Substitutions in a minibinder against a recombinase catalytic domain

A phenylalanine on a target helix, with leucines and a glycine nearby, marks the site for this 63-residue minibinder. The target is a resolvase/invertase-type recombinase catalytic domain-containing protein from Bacillota. All structures here are computed, and every effect on binding is an estimate that no experiment has checked.

Target sequence: MDEKKRAWLYCRIDAPEDEHGRLKGQQKELADYAGQMGFEVVGVSQDTGSGLNFARSGLAEVIEAAAEGKLDVLLIVNLSRLGRDTVKTMDFIRGLDQLGIGLYSPLEGEIKLTRLEEMYGGLAAMRME

Starting binder: NEDEKPDGPYSSRVVLEALMGFAKFFFADGEYKGDQDVFDRVARRYLNKKDLRKFQRFIKELQ

Predicted structure:
């Protein structure tokens, strides 16, 4: 009897007008992936974006659950679901890494911070000062 | 450390480093400002007083 990794599913779309259908599609894709990986789904949250929408209550739920120690992995469809700027998105991923939380997507598998830091951290350090 | 379980499985320093990363993302994106409720709530619950002051100062420096 092995302990299952506990997965949180996070969904986001850029447009609020069709959020129900597209968010349900993302949730189904992530739930199916969790089943394939043997993860236990312990939470689901979602956000929608617009030009004036600054609420990220779905991602805030992830932060609170993570600090409480409720999840082992976070599932997203791809990195763009977290944010538009890859370098800034790395700050969020570093936060997950501090808590020992793995980041996964169905197409890429585990998204490893060390590989992302190799690609972006070295360039940033060279441009310092 | 019998108080650690109600406040989660992490040390204050680990939570501080995680929250700093999360906050840099939330506030530095430019589209999102001022949802400090989750950060204030988590920080007050899981950080010791020294780390809480450090985090609050860090948050004020973010725009």
């Amino acid at each position: 009897m092995d302990e299952k990794k506990r997965a949180w599913l996070y969904c986001r779309i850029d447009a609020p007008e069709d959020e129900h259908g597209r968010l349900k599609g993302q949730q189904k894709e992530l739930a199916d992936y969790a089943g394939q990986m043997g993860f236990e789904v312990v939470g689901v949250s979602q956000d929608t974006g617009s030009g004036l929408n600054f609420a990220r209550s779905g991602l805030a739920e992830v932060i609170e659950a993570a600090a409480e120690g409720k999840l082992d992995v976070l599932l997203i469809v791809n990195l763009s679901r977290l944010g538009r700027d890859t370098v800034k998105t790395m700050d969020f991923i570093r936060g997950l890494d501090q808590l020992g939380i793995g980041l996964y997507s169905p197409l890429e598998g585990e998204i490893k911070l060390t590989r992302l830091e190799e690609m972006y951290g070295g360039l940033a350090a060279m441009r310092m000062e | 450390n019998e108080d650690e379980k109600p406040d989660g499985p992490y040390s204050s320093r680990v939570v501080l480093e995680a929250l700093m990363g999360f906050a840099k993302f939330f506030f530095a994106d430019g589209e999102y400002k001022g949802d400090q409720d989750v950060f204030d709530r988590v920080a007050r619950r899981y950080l010791n007083k020294k780390d809480l002051r450090k985090f609050q100062r860090f948050i004020k420096e973010l725009q």

The binder's first helix lies along the target's F92, G95 and L99, and its second runs past the target's A60, E64 and A67. Each round makes substitutions in the best design so far and is compared with it.

1. What happens with V to Y at position 14 and Y to V at position 46? Predicted binding is reduced, and the starting design stays. Either residue at 14 only grazes target Q98 and L99. On the second helix, Y46 rests against target A67 and E68, which valine scarcely reaches, and binder Y10 also loses A67. The lost ring is a plausible cause, though neither substitution is tested alone.

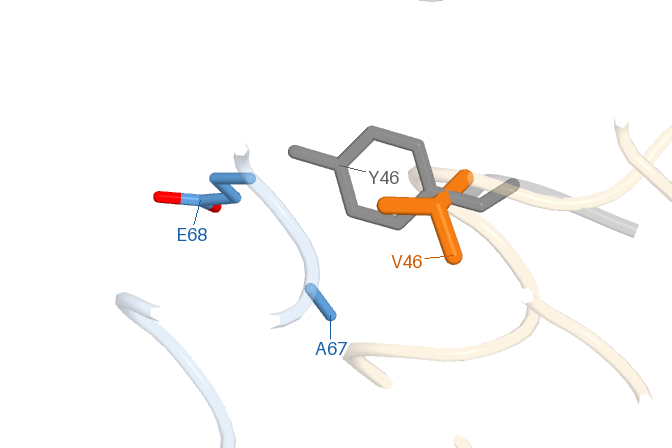
Y to V at position 46 beside target A67 and E68, with the old side chain gray, the new one orange and target residues blue. The close-ups each come from a single predicted structure, whose polar contacts are dashed; the description keeps to bonds found in a majority of the models.

2. How does the design fare with P to L at position 9 and V to P at position 38? The pair is predicted to be very harmful and is dropped. Leucine gives up the loop's contact with target E68 and G69. P38 still meets target A60, and binder Y46 gains a hydrogen bond to target E68. Proline may strain the second helix, but the loop change could matter as much.

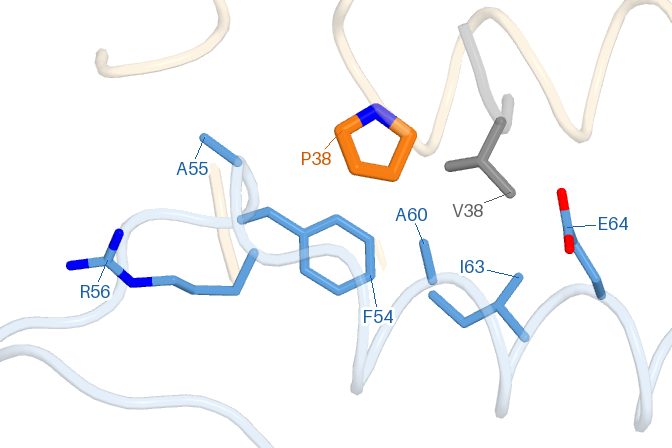
V to P at position 38, with target R56, A60, I63 and E64.

3. What follows from V to A at position 42 and R to A at position 45? Predicted binding is essentially unchanged, so neither is kept. V42 lies against target E64, whereas alanine just brushes target A67. Position 45 loses a faint touch on target E68, and binder Y10 loses A67. These contacts appear dispensable.

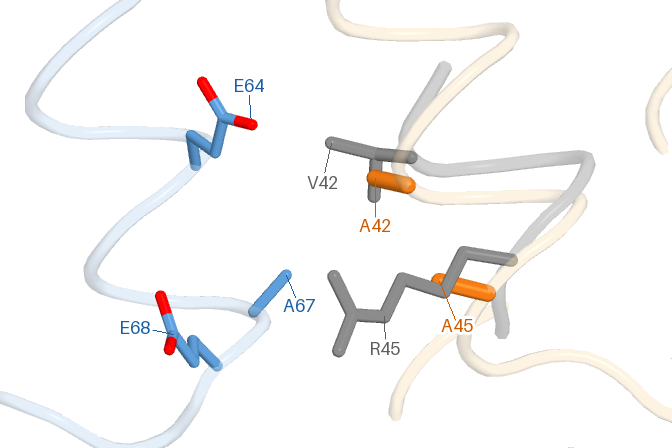
V to A at position 42 and R to A at position 45, near target E64, A67 and E68.

4. What does F to L at position 22 do? It is predicted to weaken binding greatly, and F22 stays. From the first helix, the ring sits among target I63, F92, G95, L96 and L99. Leucine keeps I63, F92 and G95 but misses both leucines, and binder F26 loses target R56. Being nonpolar is apparently not enough: this pocket seems to need the ring's size and shape.

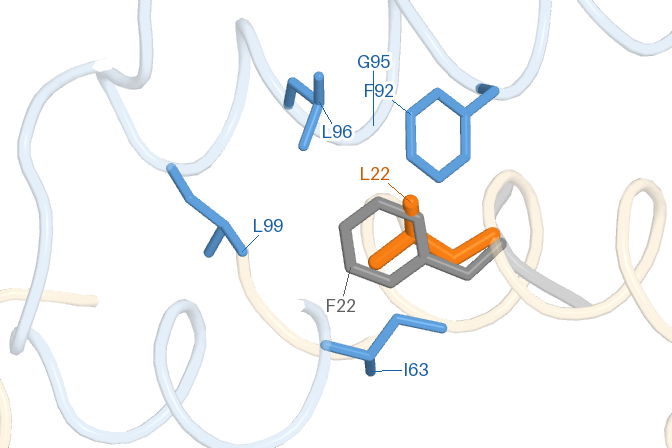
F to L at position 22, among target I63, F92, G95, L96 and L99.

5. What about F to K at position 22 with F to V at position 26? Predicted binding is sharply reduced, and both are discarded. Beforehand, F22 fills its pocket and F26 covers target R56, L59 and I63. The variant cannot be placed reliably, so its contacts are unknown. Putting a charge into a nonpolar pocket while shrinking a neighboring ring probably disrupts the central patch.

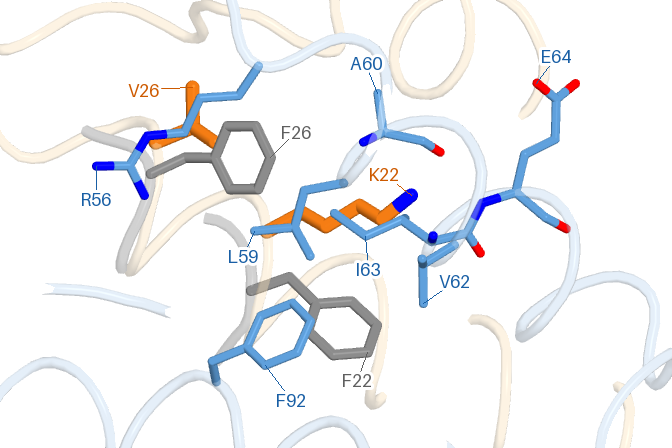
F to K at position 22 and F to V at position 26, overlaid on the earlier design's pose near target L59, I63 and F92.

6. How does K to Q at position 24 turn out? It is predicted to be harmless but brings no gain, so lysine remains. K24, on the first helix, forms a salt bridge with target D91. Glutamine keeps the contact without the charge, suggesting that the bridge contributes little.

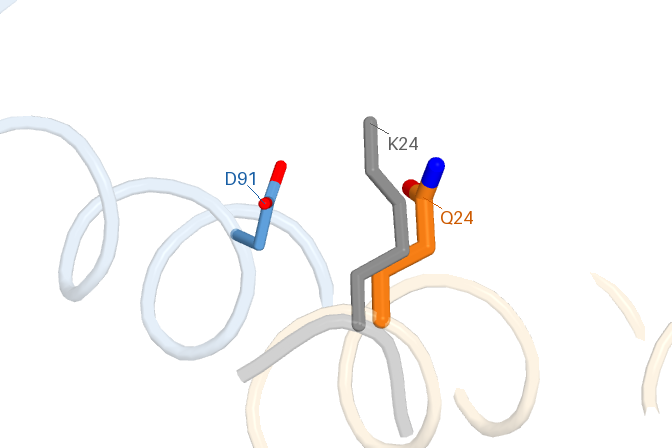
K to Q at position 24, beside target D91.

7. What comes of P to R at position 6 and G to Y at position 21? Together they are predicted to strengthen binding, and both enter the best design so far. Loop position 6 has no lasting contact either way. G21, on the first helix, hardly reaches target D91 and F92, while tyrosine lies across target R94, G95 and Q98. Covering that surface and replacing a helix-weakening glycine could both help, though R6 may share the credit.

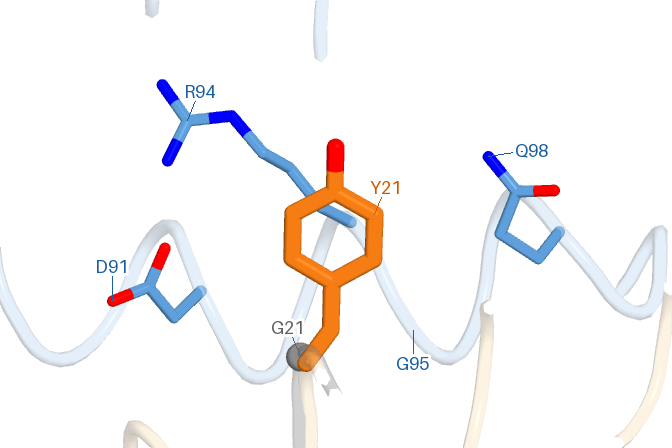
G to Y at position 21, with target D91, R94, G95 and Q98.

8. What is the effect of E to I at position 17? Predicted binding stays about level, and E17 is retained. Both side chains touch target Q98. Binder V14 and A18 gain contact with Q98 as Y21 loses it, so the first helix appears simply to redistribute its contacts.

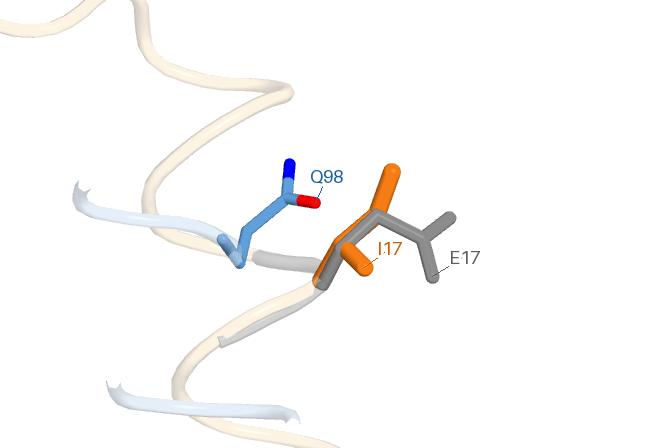
E to I at position 17, beside target Q98.

9. Where do Y to P at position 21 and K to E at position 33 lead? They are predicted to make little difference and are not adopted. Proline keeps target R94 and G95 and trades Q98 for D91, while position 33 loses a slight touch on target F54. Since proline is tolerated, covering this surface may matter more than aromatic character or helix preference.

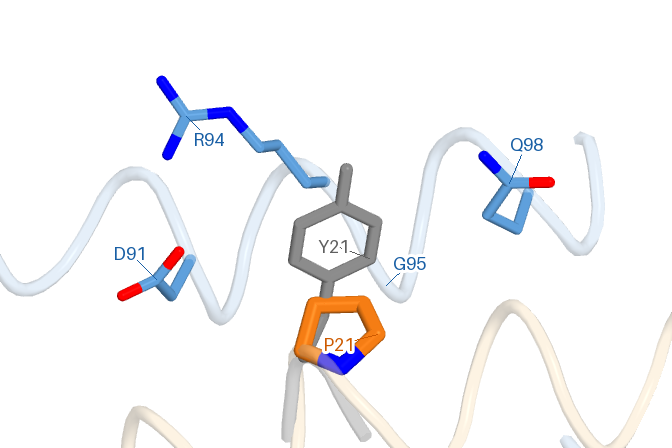
Y to P at position 21, near target D91, R94, G95 and Q98.

10. What results from A to T at position 18 and L to F at position 19? Predicted binding holds steady, and neither goes forward. Threonine meets target G95 and L99 as alanine does. L19 only skims target I63, whereas phenylalanine rests on I63 and A67. Among other shifts, binder F26 gains a backbone hydrogen bond to target R56, but F22 loses target L99. Gains and losses may cancel.

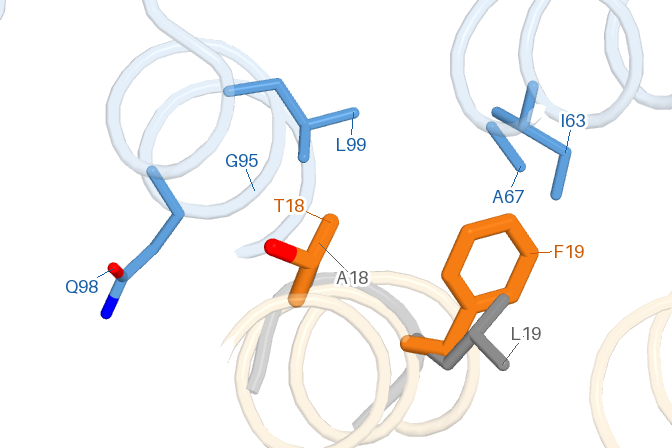
A to T at position 18 and L to F at position 19, with target I63, A67, G95 and L99.

11. How do Y to F at position 10 and V to I at position 42 perform? The pair is predicted to be neutral and is set aside. Without its hydroxyl, the loop's ring cannot hydrogen-bond to the target L99 backbone. It still touches L99 but leaves target A67. Isoleucine extends beyond target E64 to I63 and A67, perhaps compensating.

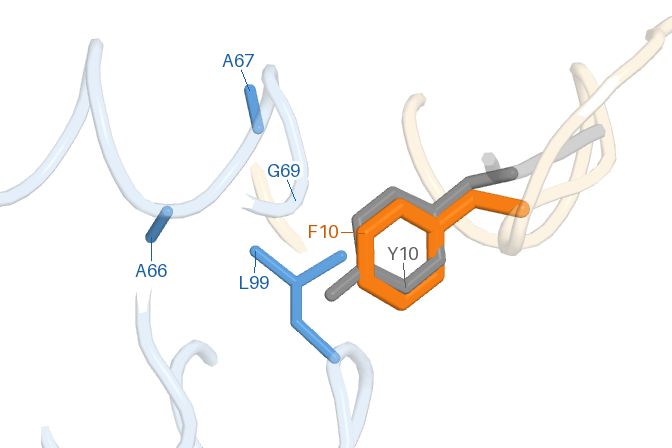
Y to F at position 10, near target A66, A67, G69 and L99.

12. What happens with A to E at position 18 and Y to W at position 32? Predicted binding falls steeply, so both are rejected. A18 sits against target G95 and L99, while Y32 only grazes target F54 and A60. Modeling gives no trustworthy arrangement for the variant. A larger, charged residue in alanine's close quarters is the likelier problem, although tryptophan cannot be ruled out.

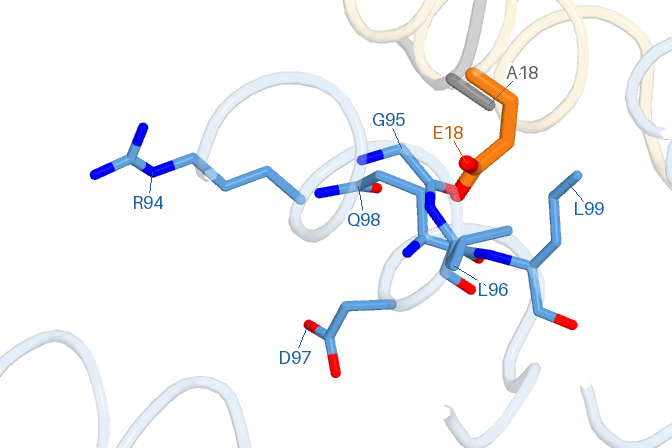
A to E at position 18, superimposed on the earlier design's pose beside target G95, Q98 and L99.

13. What if Y to P at position 21 is paired with Q to L at position 56? Predicted binding is again about the same, and the best design so far stands. Proline once more meets target D91, R94 and G95, and binder F26 gains target A60. Binder position 56, on the third helix, stays off the interface. This supports the view that position 21 accepts quite different rings.

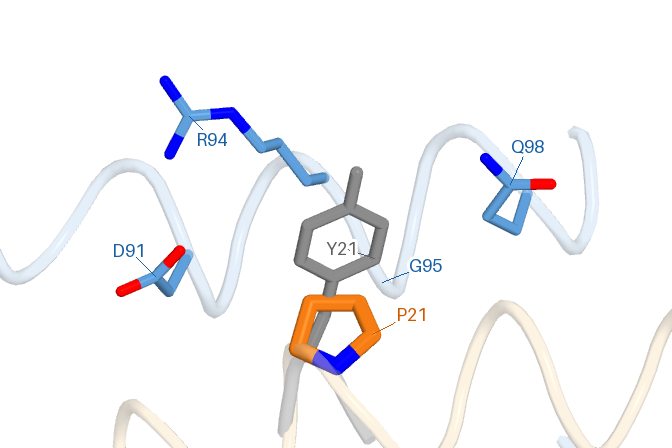
Y to P at position 21, with target D91, R94, G95 and Q98.

14. What does V to T at position 14 bring? It leaves predicted binding unchanged, and valine stays. These similarly shaped residues both make only glancing contact with target Q98 and L99, which probably explains why the hydroxyl matters little.

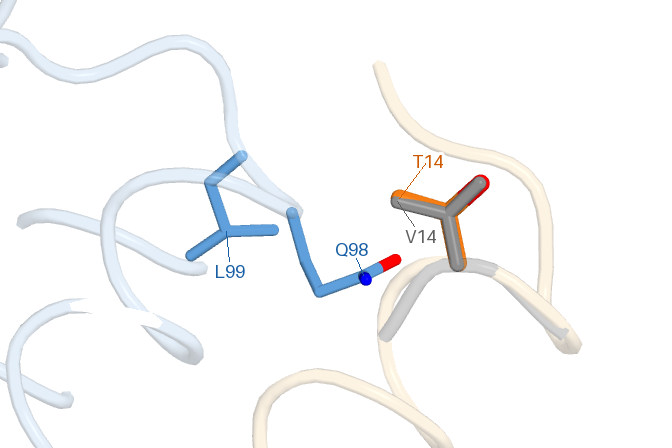
V to T at position 14, near target Q98 and L99.

15. How does D to N at position 35 play out? It is predicted to be helpful and joins the best design so far. Aspartate, on the second helix, has no consistent target contact. Asparagine settles against target A60, and binder F26 now reaches A60 too. Removing the charge plausibly makes it easier to approach this nonpolar spot.

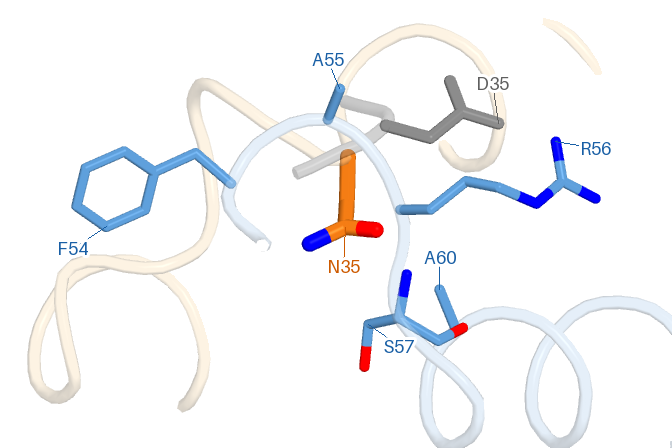
D to N at position 35, with target F54, R56, S57 and A60.

16. What follows from A to V at position 18? Predicted binding is reduced, so alanine is kept. Valine retains target G95 and L99 and adds Q98, while binder E17 switches from resting against Q98 to hydrogen-bonding with it. Binder F22, however, loses target L99. Extra bulk may unsettle that ring. Threonine is tolerated in round 10 despite the same loss, but there F19 may compensate.

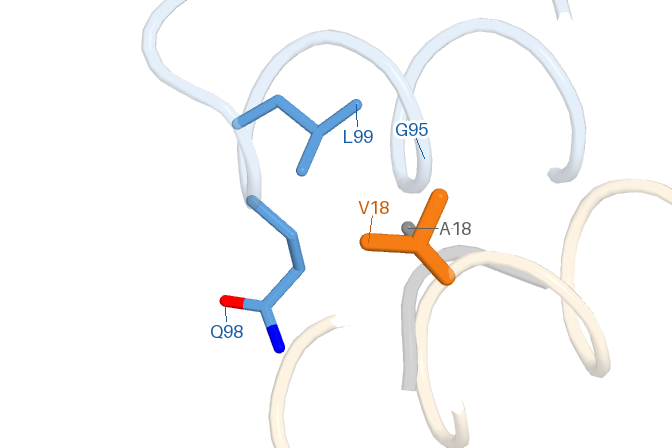
A to V at position 18, beside target G95, Q98 and L99.

17. What comes of K to R at position 24 and N to H at position 35? Predicted binding hardly moves, and neither is adopted. Arginine preserves the salt bridge to target D91 but approaches the like charge of target R94. Histidine keeps target A60, adds F54, R56 and S57, and hydrogen-bonds to the R56 backbone. Repulsion may offset these contacts, or they may simply be worth little.

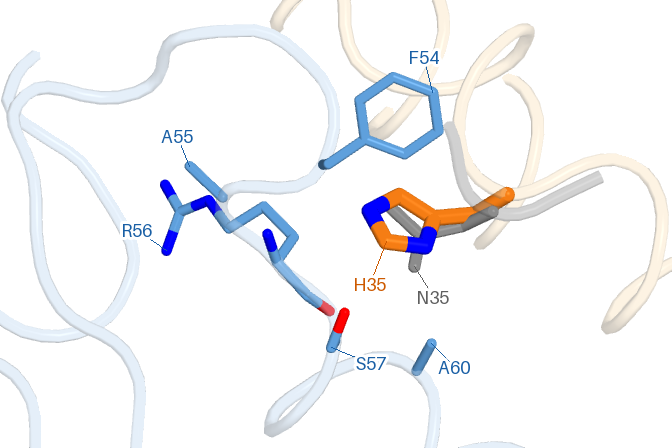
N to H at position 35, among target F54, A55, R56, S57 and A60.

The best design overall comes from round 15 and carries R6, Y21 and N35. Its interface is modeled with confidence, and its predicted binding is much improved over the start.

Final binder: NEDEKRDGPYSSRVVLEALMYFAKFFFADGEYKGNQDVFDRVARRYLNKKDLRKFQRFIKELQ

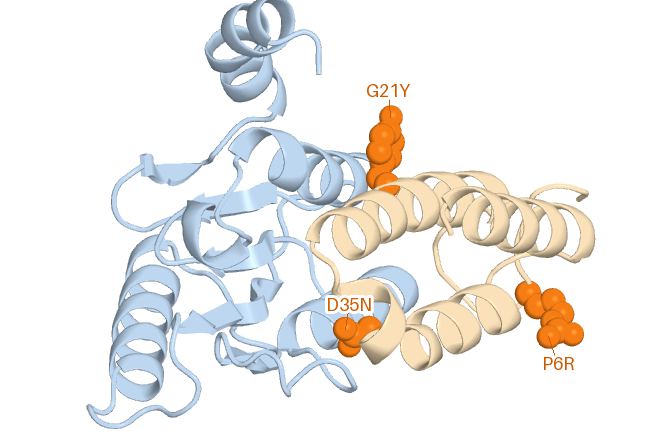
The whole final complex, with the target pale blue, the binder pale orange and side chains that differ from the start as orange spheres.

The predictions favor a nonpolar center on the binder's first helix. Above all, they favor phenylalanine at 22, set among target I63, F92, G95, L96 and L99. Binder F25 and F26 extend this patch over target L59, though neither is tested alone. Position 18 does best to stay small against target G95 and L99, while tyrosine or proline at 21 covers target R94 and G95. On the second helix, an uncharged polar residue at 35 suits target A60, and tyrosine at 46 appears worth keeping against target A67 and E68.

Binder positions 14, 17, 24 and 42 tolerate some variation. The predictions argue against leucine at 22, valine at 18 and aspartate at 35. Less certainly, because they come with other substitutions, they also argue against a charge at 18 or 22, valine at 26, leucine at 9 and proline at 38.